# Mutations in a minibinder against an Aquificae DUF4258 domain-containing protein

The target was a DUF4258 domain-containing protein from Aquificae.

Target sequence: MSYNSCELSNHFWLKWEERKKFMLKKGITPETIKKFALNPDIVLPDDVYPSRAWHIKRISGRCLKIVVEPSGDKLIVITAYFDRTLKRKGLCG

Starting binder: DEEELEEFFKKEGTKELIEFLEENGDFGRVLSFADLILKILKKQKRSKEAKKLKKVRKKLVDAENNGDDAAGDKYQAKLIKELKKLIKLLRKQ

This is the structural model for those sequences.
Amino acid sequence: MSYNSCELSNHFWLKWEERKKFMLKKGITPETIKKFALNPDIVLPDDVYPSRAWHIKRISGRCLKIVVEPSGDKLIVITAYFDRTLKRKGLCG
Amino acid sequence: DEEELEEFFKKEGTKELIEFLEENGDFGRVLSFADLILKILKKQKRSKEAKKLKKVRKKLVDAENNGDDAAGDKYQAKLIKELKKLIKLLRKQ
């Protein structure tokens, strides 16, 4: 299923201020997060929230996990962070 | 999302909450759970417990922002341990 657009949720923005230092150091901005959400390297189901999925982008040996929720033909980014568990599982490349 | 986590916290017993943290306690989820518990501690005027939880939370966020995976794993585990302790405290009233 394809999506026409991607939006960043209020929850994403609340968490962004704490997380942005390392993300910006890696060249990751809110705009690149939207682009990565629409073009992930891996898609996994969220194992807790069935309406959500993990859109994962491999970046310099790390996994940027972008938690998304479909809303019609839009994709809503709930949150994004580097997931060390996926790294330990060898998914980050 | 904290709203969905708040409903989960209200519905589930102590053992289920602890199991959730142990099985699903990645960086994002542990931080969200910490923020929920901080909200509860503040409402109950438990400032000593809140201060202690904030301190560990800050160390985890700092480790993530420094890209320090070893410190991140260390403080994530410590934060989970503190959260389990506080869940038991809050449920024993």

All structures and outcomes here are computational predictions, not laboratory measurements.

## Round 1: E64Y

Binder E64, in helix 4, formed a salt bridge with target R84. E64Y increased predicted affinity and replaced the starting design as the incumbent, the best design so far. Tyrosine packed against target R19, F22, Y81 and F82 and hydrogen-bonded to the F82 backbone, although binder D26 stopped packing on Y81. Covering this aromatic patch was probably worth more than the salt bridge.

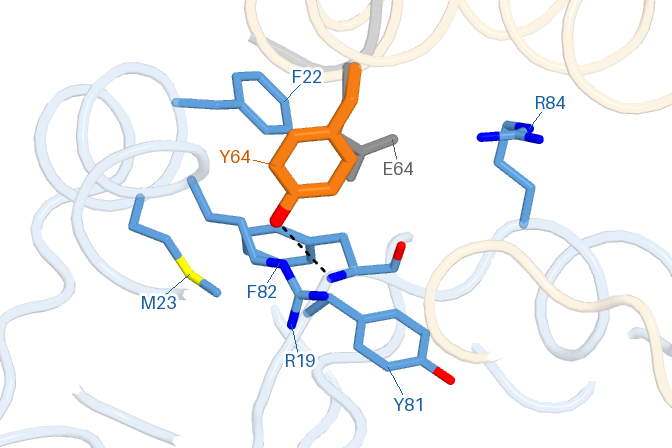
E64Y (old side chain gray, new orange) with target residues in blue, including R19, F22, Y81 and F82. Dashes in these pictures mark polar contacts in a single prediction; the text goes by what most predictions agree on, which may be fewer bonds.

## Round 2: N24I and G28Y

Binder N24, in helix 2, lay against target V48, while G28, in helix 3, grazed R19 and Y81. Predicted binding was reduced, and the pair was discarded. I24 still rested on V48, and Y28 hydrogen-bonded to target D46 and packed against V67, T79 and Y81. Binder D26 lost its hydrogen bond to Y81, perhaps displaced by the added bulk, but neither mutation was tested alone.

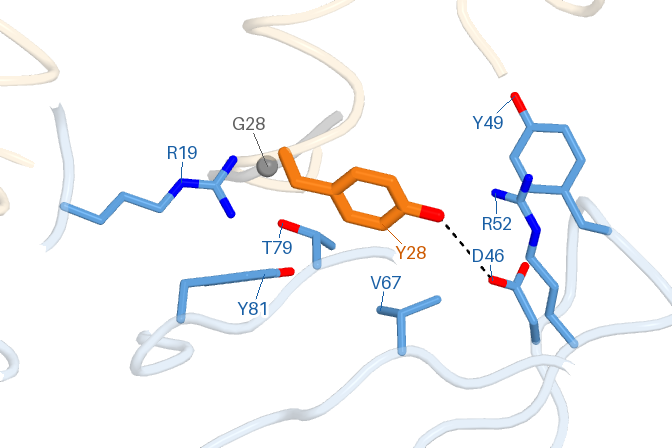
G28Y with target residues including D46, V67, T79 and Y81.

## Round 3: F8L

Binder F8, in helix 1, had no persistent contact with the target. F8L left predicted binding essentially unchanged and was not kept. Leucine also stayed off the interface, which probably explains the tolerance.

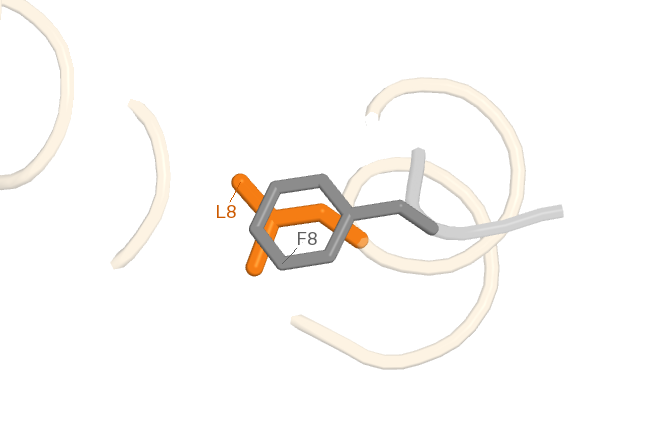
F8L, with no target residue near enough to draw.

## Round 4: L60I

Binder L60, in helix 4, only brushed target R84. Predicted affinity fell sharply with L60I, so leucine stayed. The variant could not be placed reliably on the target. So faint a contact does not explain the loss, though β-branched isoleucine may have disturbed the binder's own helix packing.

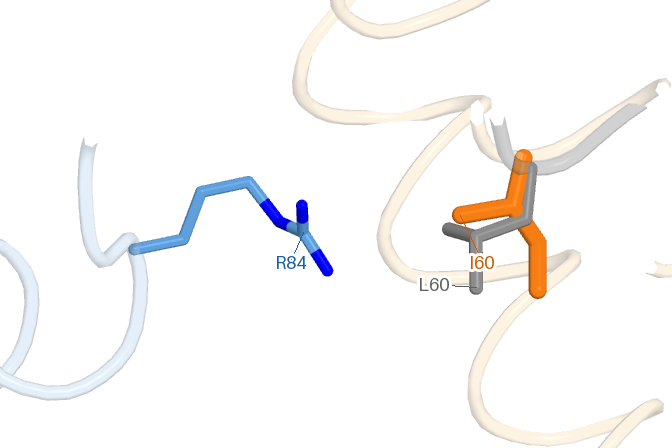
L60I, overlaid on the incumbent's pose, with target R84.

## Round 5: E2D

Binder E2, in the N-terminal loop, made no lasting target contact in the incumbent. Predicted binding was about the same with E2D, which was set aside. Aspartate kept the charge and only skimmed target H11, apparently too lightly to matter.

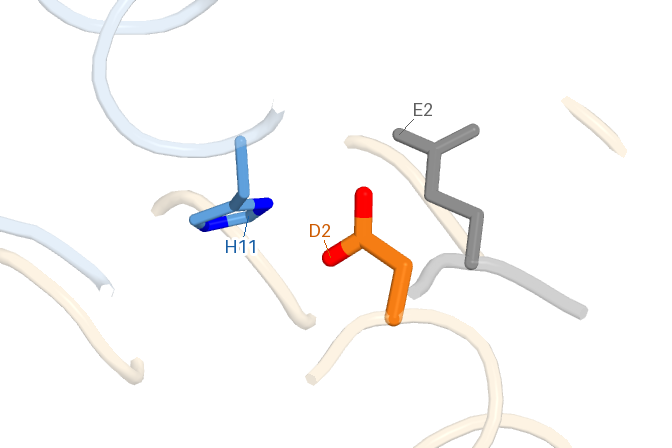
E2D with target H11.

## Round 6: N65D and D69K

Binder N65, in helix 4, hydrogen-bonded to the backbone of target E18 and F22 and packed on K21. Binder D69, in helix 5, formed salt bridges with R62 and K87 and lay against R84. The pair was expected to hurt binding severely and was rejected. No dependable binding mode emerged. Either mutation could be responsible, since aspartate lacks asparagine's hydrogen-bond donor and lysine would face a basic patch.

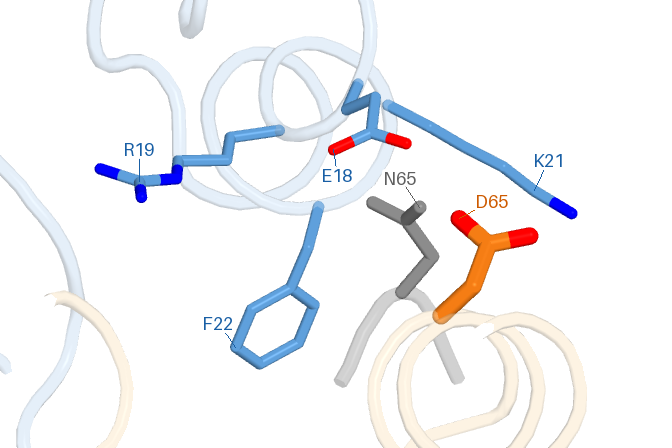
N65D, overlaid on the incumbent's pose, with target E18, R19, K21 and F22.

## Round 7: R57K

Binder R57, in helix 4, paired with target E18 while sitting near the like-charged K15. R57K made little difference to predicted affinity, and arginine remained. Lysine preserved the salt bridge and avoided K15, but binder D35 now lay near E18, so one repulsion may have replaced another.

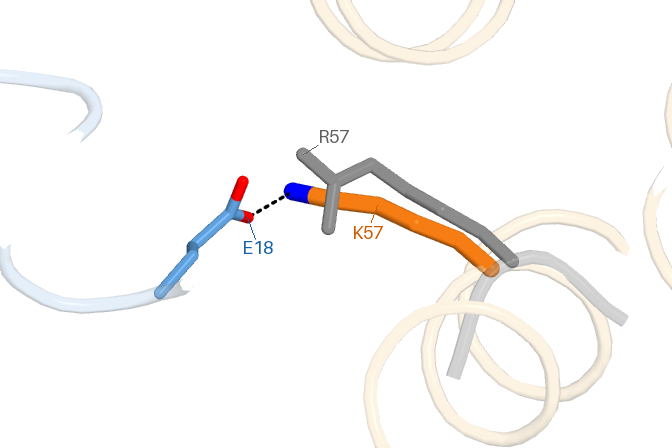
R57K with target E18.

## Round 8: F27Q and D69N

Binder F27, in helix 3, packed against target R19 and Y81, and D69 bridged R62 and K87. Predicted binding was greatly reduced, and both original residues were retained. The modelled placement was uncertain. Removing an aromatic ring or neutralizing the acid could each have been costly, and their effects were not separated.

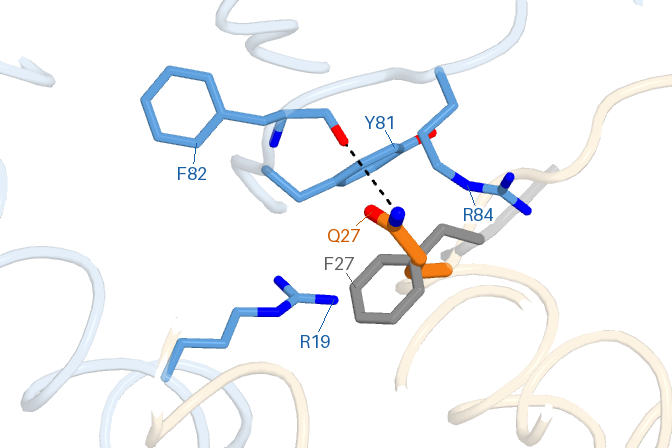
F27Q with target R19, Y81, F82 and R84.

## Round 9: D1S

The binder's N-terminal D1 rested on target H11. With D1S, predicted affinity hardly moved, and the incumbent stood. Serine made only glancing contact with target R52, suggesting that the original contact had contributed little.

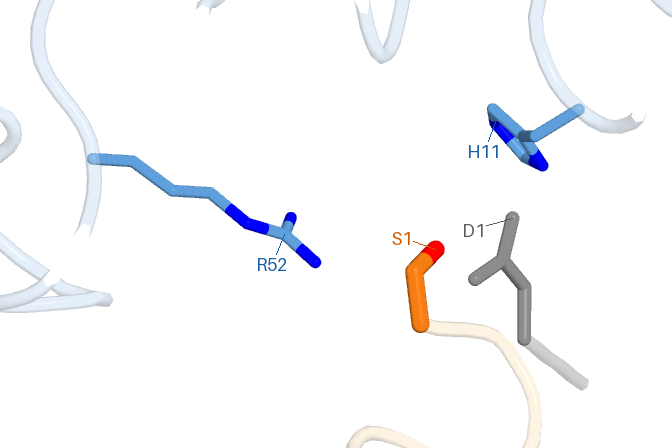
D1S with target H11 and R52.

## Round 10: L31D

Binder L31, in helix 3, scarcely reached target R19. L31D improved predicted binding and was carried forward. Aspartate formed salt bridges with target K15 and R19, and binder N66 gained a hydrogen bond to K21. Pairing with these basic residues evidently outweighed the proximity of the target's acidic E18.

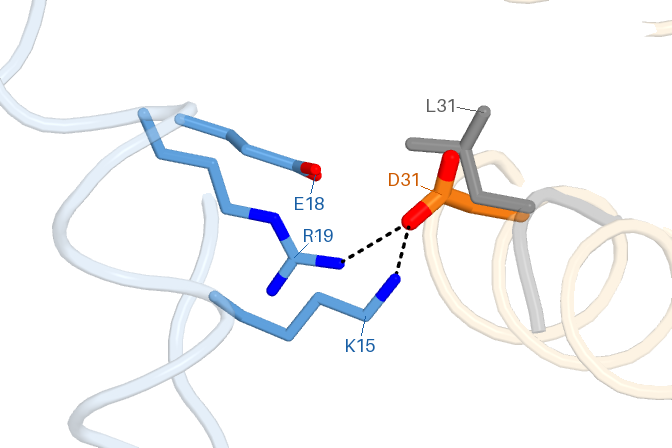
L31D with target K15, E18 and R19.

## Round 11: V61H

Binder V61, in helix 4, packed against target E18. Predicted affinity decreased with V61H, which was dropped. Histidine still lay on E18, but binder N66 lost its hydrogen bond to K21. The larger ring may have shifted this end of the helix.

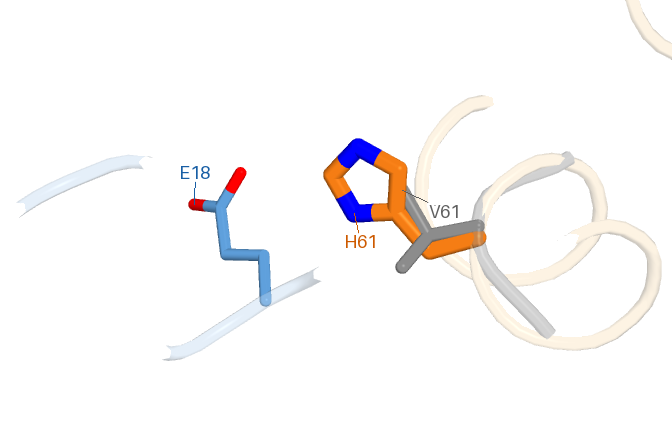
V61H with target E18.

## Round 12: F20Y and R29H

Binder F20, in helix 2, and R29, in helix 3, both packed on target V48, and R29 also formed salt bridges with D46 and D47. A large drop in predicted affinity ruled the pair out. No convincing complex was obtained. Shorter, mostly neutral histidine would poorly replace arginine at this acidic loop, although the added hydroxyl of Y20 could also have contributed.

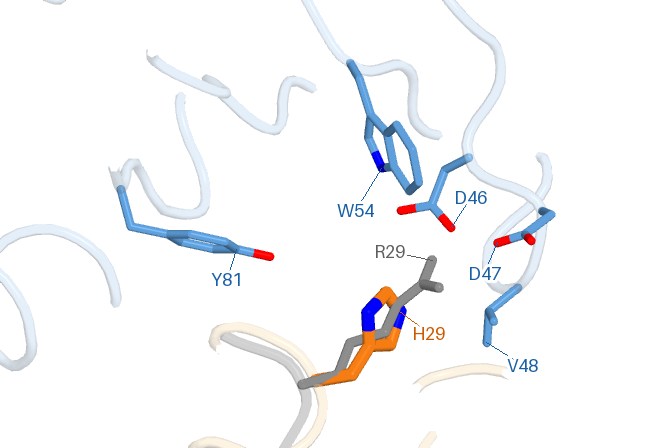
R29H, overlaid on the incumbent's pose, with target residues including D46, D47 and V48.

## Round 13: N65W and N66E

At the end of binder helix 4, N65 engaged the backbone of target E18 and F22, and N66 hydrogen-bonded to K21. These mutations reduced predicted binding drastically and were not adopted. The variant's position on the target was unresolved. Tryptophan may have been too bulky to replace the amide's close backbone contacts, but N66E could share the blame.

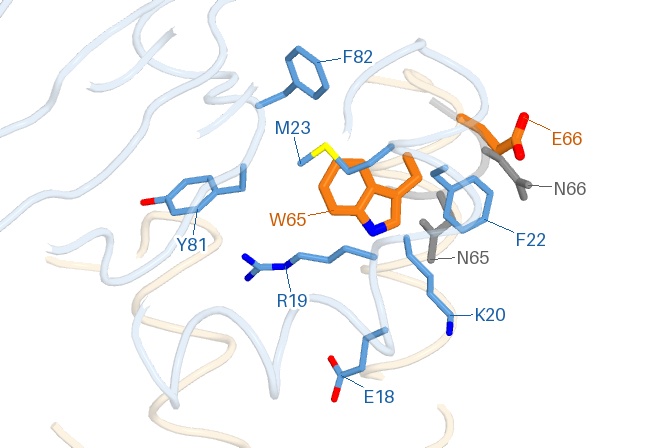
N65W and N66E with target residues including E18, R19, K20 and F22.

## Round 14: E4A and N24H

Binder E4, in helix 1, packed on target Y49 and paired with R52, but lay near the target's acidic E69. Binder N24 by now only grazed D47 and V48. Predicted affinity increased, and both mutations entered the incumbent. A4 kept the Y49 contact, while H24 hydrogen-bonded to D47 and packed on D47 and V48. Closer contact with this loop, relief of repulsion, or both presumably offset losing the R52 salt bridge and the hydrogen bond from binder N66 to K21.

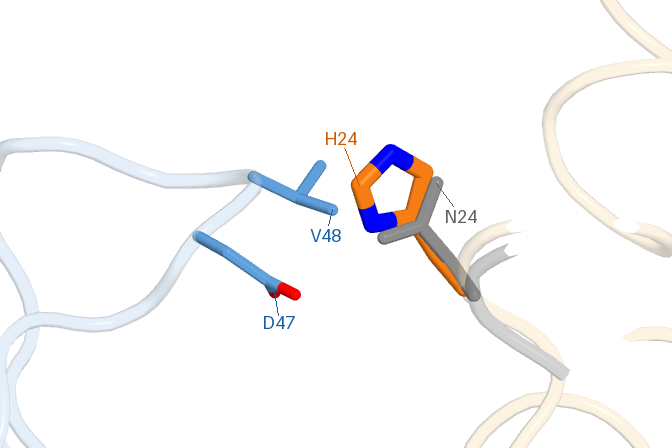
N24H with target D47 and V48.

## Round 15: D26Y

Binder D26, in the loop before helix 3, formed a salt bridge with target K65 and both hydrogen-bonded to and packed on Y81, despite the nearby acidic D83. Predicted binding was much reduced by D26Y, so aspartate stayed. Tyrosine instead hydrogen-bonded to target D47 and packed on W54 and T85. Binder D1 also lost a salt bridge with R52, and H24 left V48. The new contacts apparently could not replace those of the compact acid.

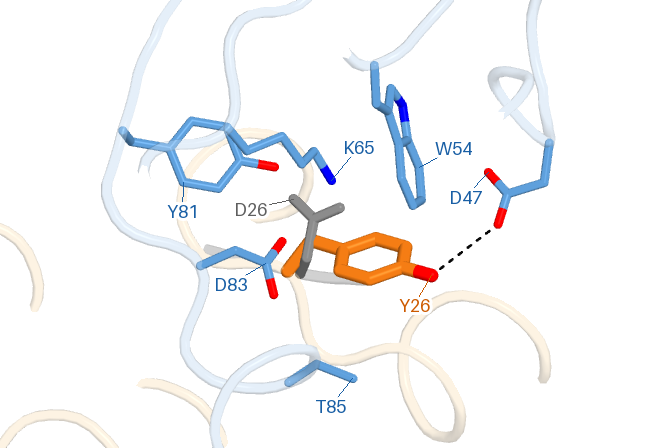
D26Y with target D47, W54, K65, Y81, D83 and T85.

## Round 16: E2D and S32D

In this incumbent, binder E2 hydrogen-bonded to and packed on target H11, while S32, in helix 3, lightly touched H11 and K15. Together the mutations improved predicted binding, and both were kept. D2 packed on H11 and paired with R52 as binder D1 lost both contacts. D32 hydrogen-bonded to H11 and formed a salt bridge with K15. The added charge at position 32 is a plausible cause, since E2D alone had been neutral, but that test used an earlier design.

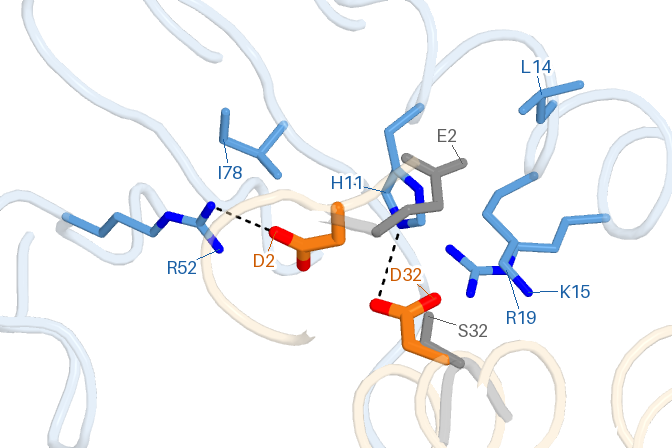
E2D and S32D with target residues including H11, K15 and R52.

## Resulting design

The best design carried E2D, E4A, N24H, L31D, S32D and E64Y. Its interface was modelled confidently, and its predicted binding was far better than that of the starting design.

Final binder: DDEALEEFFKKEGTKELIEFLEEHGDFGRVDDFADLILKILKKQKRSKEAKKLKKVRKKLVDAYNNGDDAAGDKYQAKLIKELKKLIKLLRKQ

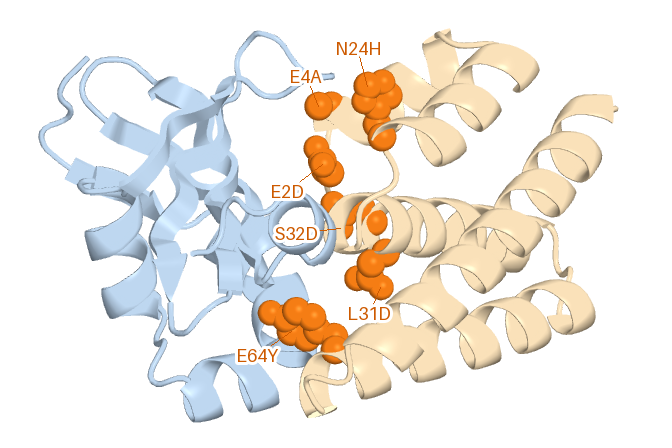
The final complex, with the target pale blue, the binder pale orange and mutated side chains as orange spheres.

## What the target wants from a binder

The predictions favored acids facing the target's basic residues: binder D31, D32 and D35 at K15, with D31 also reaching R19, and D26 at K65. Binder D69 and D73 met the R62, R84, K87 and R88 patch, although neither was tested alone. Target acids took positive partners, with binder R29 at D46 and D47, and either arginine or lysine at position 57 for E18.

The favored design also placed aromatic Y64 and F27 against target R19 and Y81, with Y64 extending to F22 and F82. Binder F20 and H24 covered V48, and the N65 amide engaged the target backbone.

The predictions argued against tyrosine at binder position 26, isoleucine at 60 and histidine at 61. Pairs that altered F27, R29, N65 or D69 were expected to hurt greatly, and N24I with G28Y less so, though individual responsibility remained unknown. Positions 1 and 8 tolerated the mutations tried.